Interviewer: What is the starting design, and how does it sit? The target is a bacterial PIN domain nuclease: MRLLLDTHALLWALFTPVLLSTSMRHSVLDSANDIQVSIASLWEVAIKQSIGKLTLERPLQMEVVDSGFTFLDITPEHCAAYADLPLDKQHRDPFDRMLAVQARLEGCRLVSKDAKLDRYGVMRIW

The binder is a nanobody, numbered sequentially along its chain: QVQLQESGGGLVQAGGSLRLSCAASGITFRYLDAAWYRQTPGKQRERIAIITQVGKINYVDSVKGRFTISRDDAKNTMYLQMNSLIPEDTAVYYCNLKFPDADPDDQFWGRGTQVTVSS

Backbone model:
Amino acid sequence: MRLLLDTHALLWALFTPVLLSTSMRHSVLDSANDIQVSIASLWEVAIKQSIGKLTLERPLQMEVVDSGFTFLDITPEHCAAYADLPLDKQHRDPFDRMLAVQARLEGCRLVSKDAKLDRYGVMRIW
Amino acid sequence: QVQLQESGGGLVQAGGSLRLSCAASGITFRYLDAAWYRQTPGKQRERIAIITQVGKINYVDSVKGRFTISRDDAKNTMYLQMNSLIPEDTAVYYCNLKFPDADPDDQFWGRGTQVTVSS
């Protein structure tokens, strides 16, 4: 299966796997799955690093490659589809909204603990 | 399995000092925010000190200048140095670990250690 990690699921998979559900821990390690990491998550983490809210011992992109995960680019089509997402005052995180768009357009299952993402019609798993 | 083990609590006279330790197993400390909470009977658990993954430190006013939080990520351990103790510091002290910006349900707690300050 193609599994797109949300940003928290990515960081947990890399650094604190105990925070993943038991099912998702197994799925991330299963070689039959293609574990994908969006550029949106790299960007969100870079922002947190730049404002002093997170430090990493190694560049995040190196951790992703070393774990056997693959990158998912943000395309012009993803950006266009983002504009059509319903506005919801309870969920405004632009990175999570982009991840939802990408999961739908790319046919990925979105690995996320956040049930609020269900409002975007994604195949969310946890 | 993630386990947090507090140590260093006990009975101490007012004006005295204690050093609490919290050792974590089953999880890497380096990427977590670490905090001390305390709870007295009949009250809600209160966060009294935090040291974040990036090294930022905050205290509640009632302990500023008397308590010092620190961490040793290589040992997966954090500490609370408690000086100039007063009877109002009597409580169960809890170690807490949380991934930065995580939901309240995504945190880990120790079992707590009793600190009793006699007058």

Designer: Every structure and outcome here is computed, not measured. Binder Phe99, in CDR3, lies against the target's helical residues His8, Leu11, Trp12 and Leu19, while binder Asp101 and Asp106 pair with target lysines. CDR1 and CDR2 cover target Phe15 and the loop from Leu54 to Glu57, and binder Val2 and Ile27 rest on target Val18.

Interviewer: Take D106G/F108L, in CDR3. Asp106 touches target Trp12 and forms a salt bridge with Lys113, and Phe108 rests on target Leu19.

Designer: Predicted binding is weaker, with no reliable placement of the binder. Losing the charge pair or the ring could be responsible. The starting design remains the incumbent, the best so far.

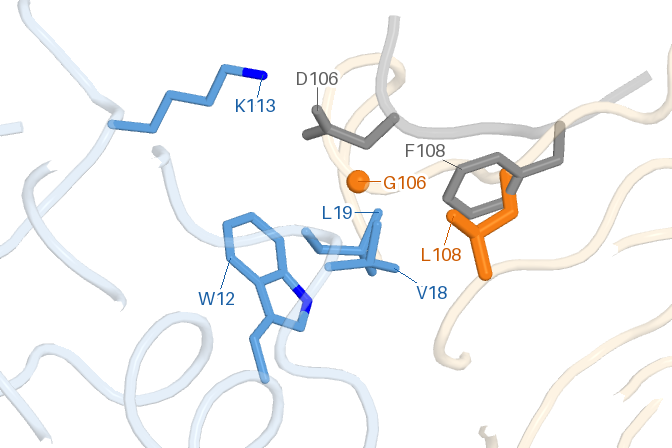
D106G/F108L beside target Trp12, Leu19 and Lys113, with old side chains gray, new ones orange and target residues blue. Throughout, dashed lines are the polar contacts of just the one model drawn; the text counts only contacts that most of the models share.

Interviewer: What about Y31F/F108S? Tyr31, in CDR1, lies against target Phe15 and Leu56, and Phe108 against Leu19.

Designer: The modelled interface deteriorates sharply, and the pose is uncertain. A small polar serine probably covers leucine poorly, though the missing tyrosine hydroxyl may also matter.

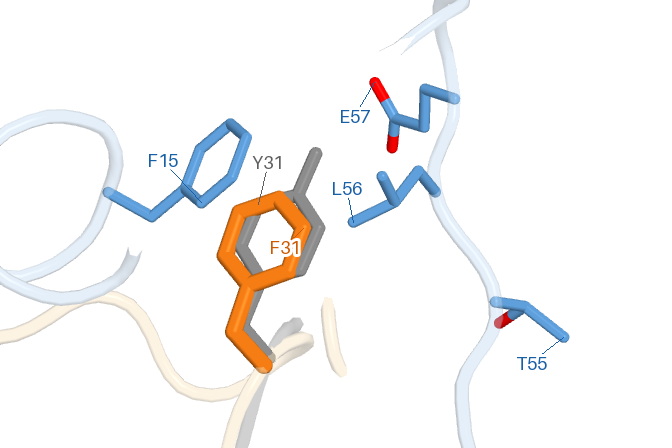
Y31F with target Phe15, Thr55, Leu56 and Glu57.

Interviewer: And G26Y/T28Y/D106S? In CDR1, Gly26 grazes target Val18 and Thr28 grazes Phe15 and Thr16. Asp106 meets target Trp12 and Lys113.

Designer: Predicted affinity decreases greatly, and no dependable pose emerges. The tyrosines might crowd the edge of the interface, but I can't separate that from the change at 106.

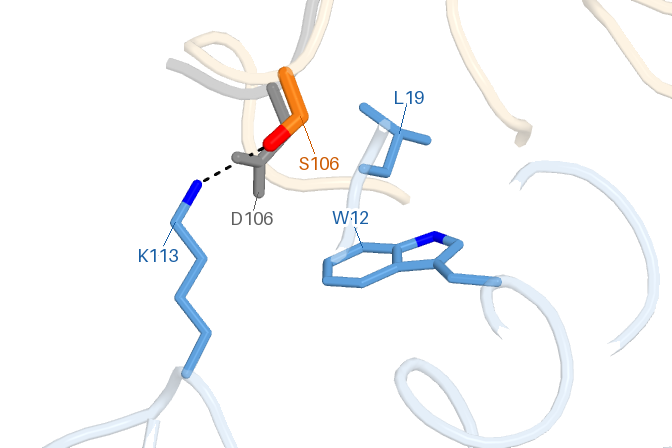
D106S near target Trp12, Leu19 and Lys113.

Interviewer: How does N58D/A102S/D106T fare? Asn58, in CDR2, has no lasting contact, Ala102 brushes target His8, and Asp106 again starts on Trp12 and Lys113.

Designer: The modelled interface improves, making this variant the incumbent. Thr106 keeps the Trp12 contact, binder Asp105 takes over the Lys113 salt bridge, and binder Asp101 gains a backbone hydrogen bond to His8. Asp58 and Ser102 touch little or nothing. CDR3 seems to settle differently, though no single substitution can be credited.

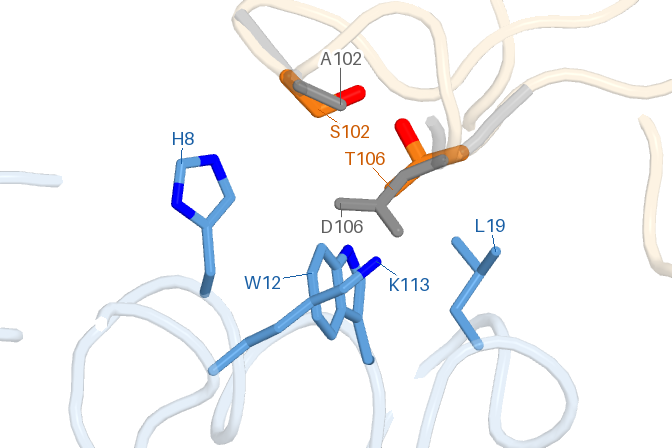
D106T and A102S with target His8, Trp12, Leu19 and Lys113.

Interviewer: What does K56R do? Lys56, in CDR2, only skims target Gly52.

Designer: Predicted binding is essentially unchanged, so the incumbent stays. The arginine finds no persistent partner, which may explain why exchanging positive side chains matters little here.

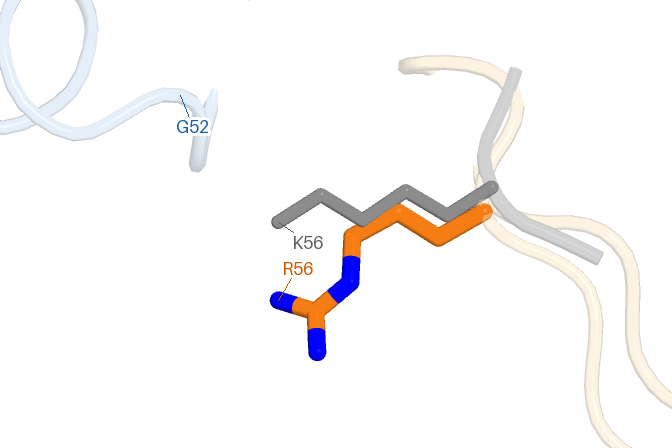
K56R beside target Gly52.

Interviewer: Consider D101L. Asp101 hydrogen-bonds through its backbone to target His8.

Designer: The predicted effect is strongly negative. Leucine leans on target Lys48 and Lys53, while the His8 bond and the bridge from binder Asp105 to Lys113 disappear. A hydrophobic side chain probably suits this positive patch poorly and shifts the loop.

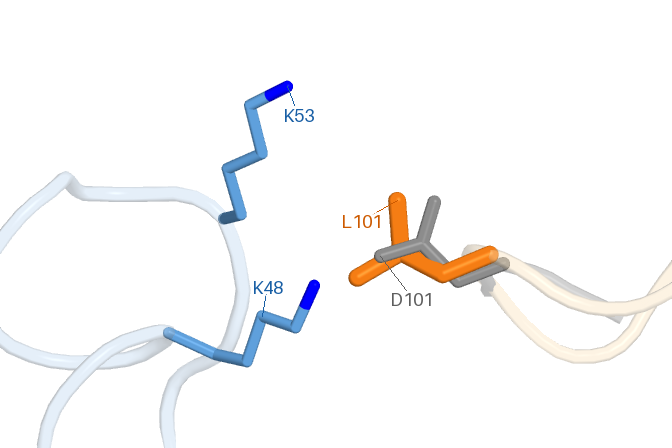
D101L with target Lys48 and Lys53.

Interviewer: What happens with T28R/R30K/F99Y? Thr28 skims target Phe15 and Thr16. Arg30 hydrogen-bonds to target Thr55 and pairs with Glu57, while Phe99 sits among His8, Leu11, Trp12 and Leu19.

Designer: This is predicted to impair binding severely, leaving the pose unresolved. A hydroxyl may be unwelcome in Phe99's largely hydrophobic surroundings, but either CDR1 substitution could contribute.

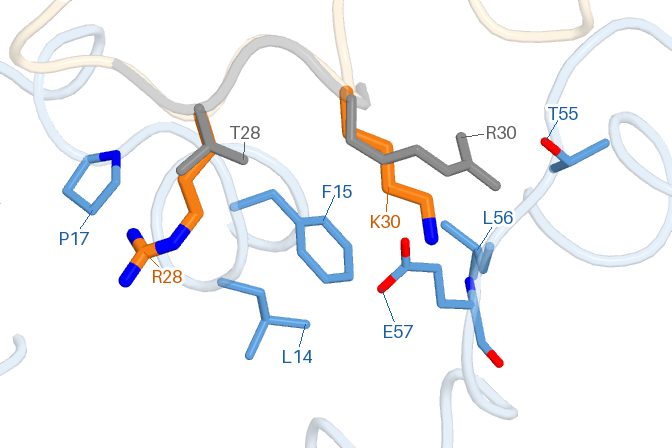
T28R and R30K, laid onto the earlier design's pose, near target Phe15, Thr55 and Glu57.

Interviewer: And R30K/S102Y? Arg30 holds target Thr55 and Glu57, and Ser102 lightly touches His8.

Designer: Predicted binding is much weaker, without a trustworthy pose. Lysine keeps the charge but lacks arginine's broad hydrogen-bonding group, and tyrosine adds bulk near His8. Either might explain it.

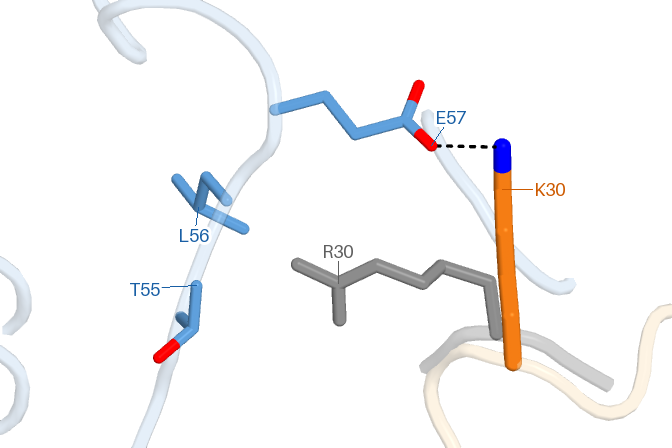
R30K with target Thr55, Leu56 and Glu57.

Interviewer: Suppose only F99L changes, replacing the ring that touches target His8, Leu11, Trp12 and Leu19.

Designer: Predicted affinity falls steeply, and the binder has no convincing placement. Since this substitution stands alone, hydrophobicity by itself appears insufficient. The site probably needs the size and flat shape of phenylalanine.

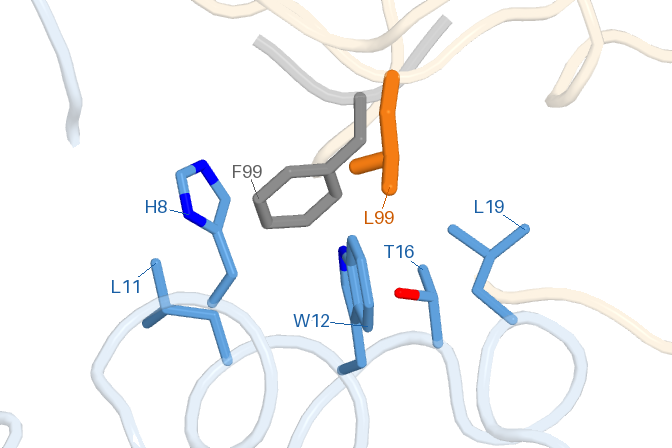
F99L among target His8, Leu11, Trp12 and Leu19.

Interviewer: What of Y31A/D101E? Tyr31 covers target Phe15 and Leu56, and Asp101 has its backbone bond to His8.

Designer: The modelled interface deteriorates badly, with no clear pose to inspect. Alanine would leave hydrophobic surface uncovered, and glutamate's extra length could misplace the charge, but their effects are entangled.

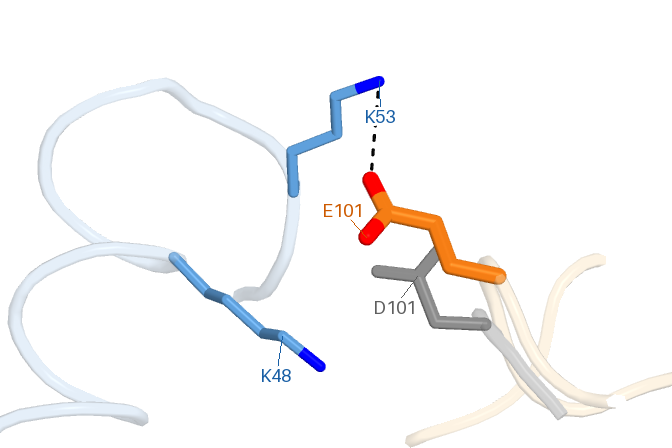
D101E near target Lys48 and Lys53.

Interviewer: Try I27N/T106R/F108P. Ile27 rests on target Thr16 and Val18, Thr106 on Trp12, and Phe108 on Leu19.

Designer: There is a large decrease in predicted affinity, and the pose is in doubt. Plausibly, asparagine is too polar for Val18, arginine is repelled by target Lys113, or proline distorts CDR3.

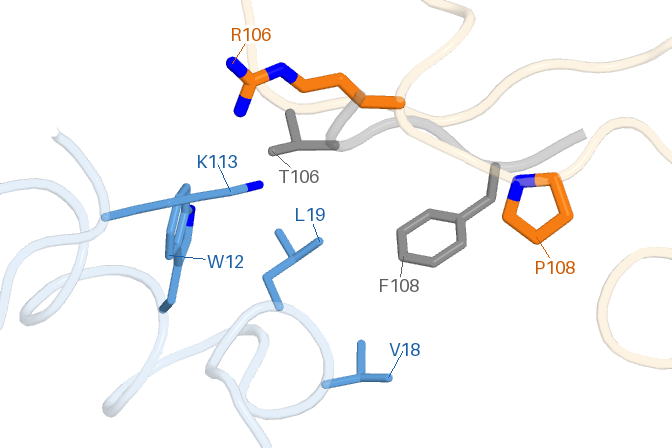
T106R and F108P, laid onto the earlier design's pose, with target Trp12, Val18, Leu19 and Lys113.

Interviewer: How about V54A/K56R, in CDR2? Val54 lies along target Lys53, Leu54 and Thr55, and Lys56 skims Gly52.

Designer: Predicted binding is stronger, and this becomes the incumbent. Ala54 touches only target Leu54, while Arg56 now lies against Gly52 and hydrogen-bonds to the backbones of target Ile51 and Gly52. Binder Gln53 gains contact with Leu54 but loses a hydrogen bond to Thr55. Since K56R alone is neutral, the smaller alanine may let the arginine reach the target, though V54A is untested alone.

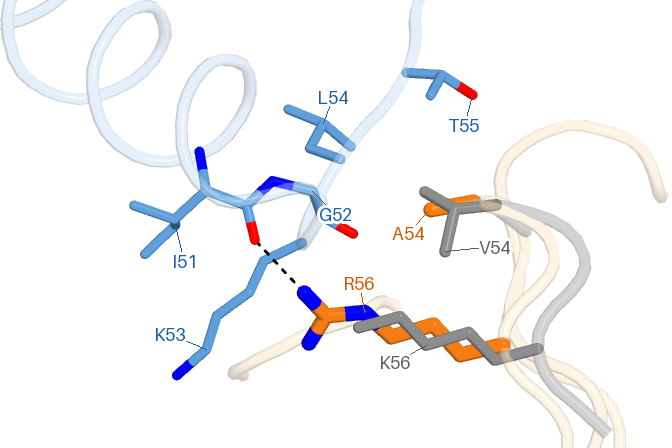
V54A/K56R against the target stretch from Ile51 to Thr55.

Interviewer: What does Y31M/F99M give? Tyr31 touches target Phe15 and Leu56, and Phe99 touches His8, Leu11, Trp12 and Leu19.

Designer: A strongly negative predicted effect. Met31 keeps both partners, but Met99 reaches only Trp12 and Leu19. Binder Ser102 also leaves His8, and Asp105 loses Lys113. That fits a need for phenylalanine at 99, without clearing Met31.

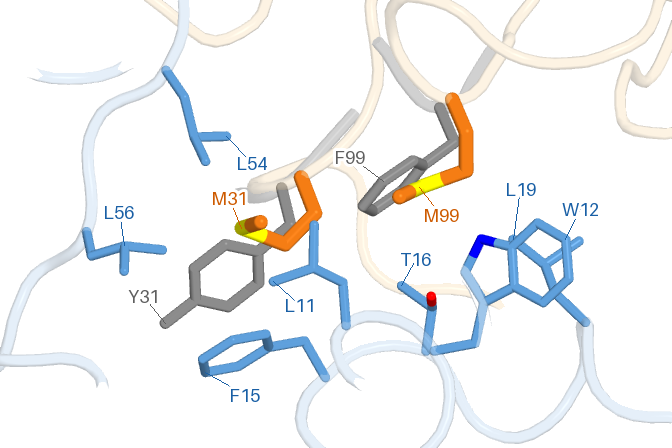
F99M and Y31M with target Leu11, Trp12, Phe15, Leu19 and Leu56.

Interviewer: And S102P? In this incumbent, Ser102 sits against target His8.

Designer: Predicted affinity decreases. Proline hardly reaches His8, and neighbouring Asp101 loses its backbone bond to that histidine. The rigid ring likely prevents the loop shape that supports this bond.

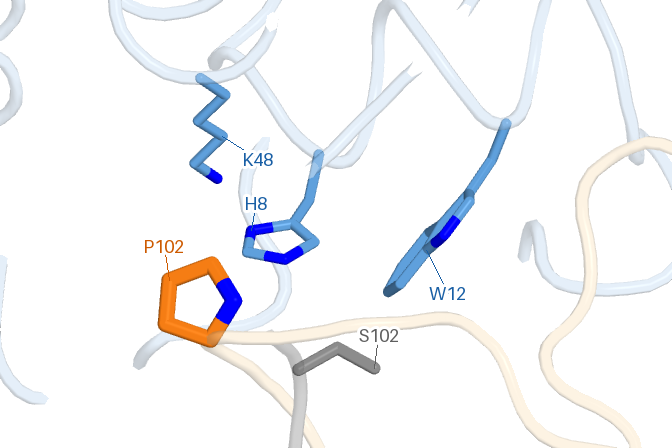
S102P near target His8, Trp12 and Lys48.

Interviewer: What about D103G? Asp103, in CDR3, has no regular contact with the target.

Designer: It is predicted to improve binding, and becomes the incumbent. Glycine makes no steady contact either, but binder Ile27 now touches target Thr16 and Thr106 reaches Leu19, while Ser102 eases off His8. The effect looks indirect: added flexibility, or less negative charge in an acidic loop, may help CDR3 settle.

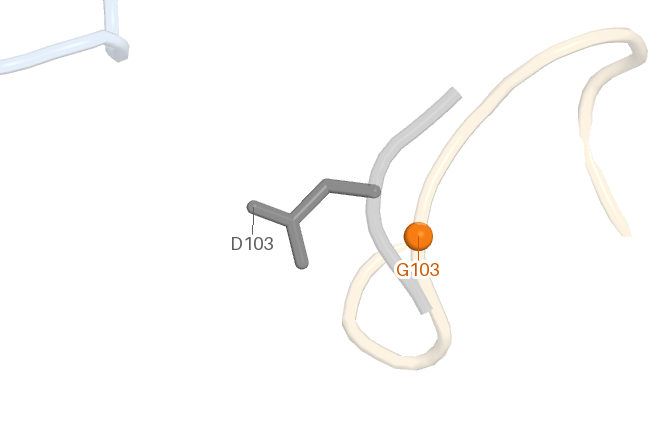
D103G, with no target residue close enough to be drawn.

Interviewer: Take F108Y, which adds a hydroxyl to the ring resting on target Leu19.

Designer: The modelled interface deteriorates. Tyrosine still touches Leu19, but binder Ile27 loses target Thr16. The hydroxyl may nudge the neighbouring packing, though the contacts don't fully explain the loss.

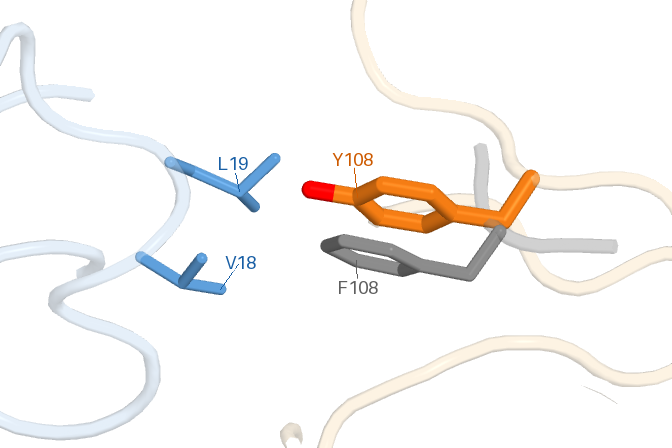
F108Y beside target Val18 and Leu19.

Interviewer: And R30Y? Arg30 has the hydrogen bond to target Thr55 and the salt bridge with Glu57.

Designer: Predicted binding weakens. Tyrosine lies against Glu57 but makes neither polar interaction. Binder Tyr31 loses target Leu56, and Gln53 shifts its packing from Leu54 to Thr55. Arginine's charge and hydrogen bonding together probably hold this region in place.

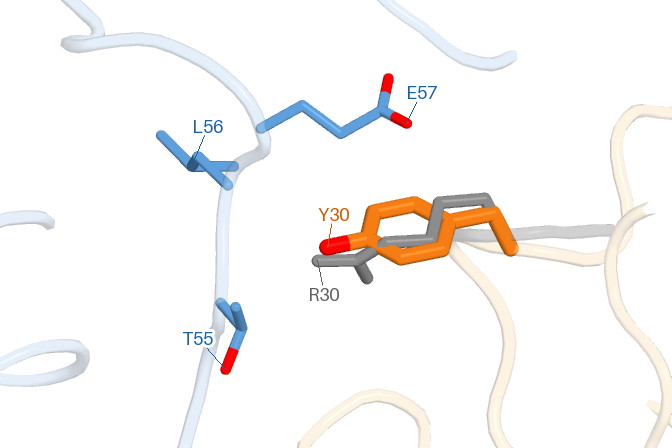
R30Y with target Thr55, Leu56 and Glu57.

Interviewer: What comes of Q53S/A54T/D105Y? Gln53 and Ala54 touch target Leu54, Gln53 also makes backbone-mediated hydrogen bonds with Thr55, and Asp105 pairs with Lys113.

Designer: Predicted binding is far weaker, and no pose is credible. Tyrosine cannot form the salt bridge, serine has less reach, and threonine restores a branched side chain at 54. Any of these might contribute.

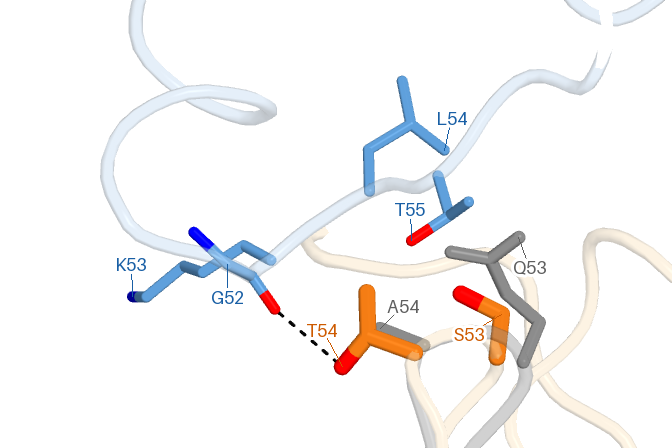
A54T and Q53S beside target Gly52, Lys53, Leu54 and Thr55.

Interviewer: Which design is best overall?

Designer: The one carrying V54A/K56R/N58D/A102S/D103G/D106T, with a confidently modelled interface and much stronger predicted binding than the start. Its sequence is: QVQLQESGGGLVQAGGSLRLSCAASGITFRYLDAAWYRQTPGKQRERIAIITQAGRIDYVDSVKGRFTISRDDAKNTMYLQMNSLIPEDTAVYYCNLKFPDSGPDTQFWGRGTQVTVSS

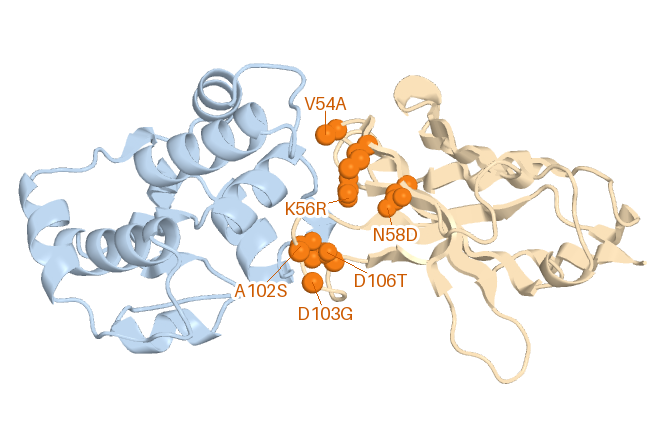
The whole final complex, with the target pale blue, the binder pale orange and side chains that differ from the start as orange spheres.

Interviewer: So what does this target want from a binder?

Designer: The predictions favor phenylalanine at binder position 99, against target His8, Leu11, Trp12 and Leu19, and at 108, against Leu19. Binder Tyr31 on target Phe15 and Leu56, and Ile27 on Thr16 and Val18, extend that hydrophobic cover, though neither is tested alone.

Around it they favor complementary charges: binder Arg30 for target Glu57, Asp101 for Lys48 and Asp105 for Lys113. Along the target's loop, they favor binder Gln53 bonding to Thr55 and a small residue at 54 paired with Arg56. In CDR3, they favor glycine at 103 and accommodate threonine at 106.

They argue against leucine at 99 or 101, proline at 102 and tyrosine at 30 or 108. Even a modest substitution at an established contact can lower predicted affinity, while one away from the target can raise it.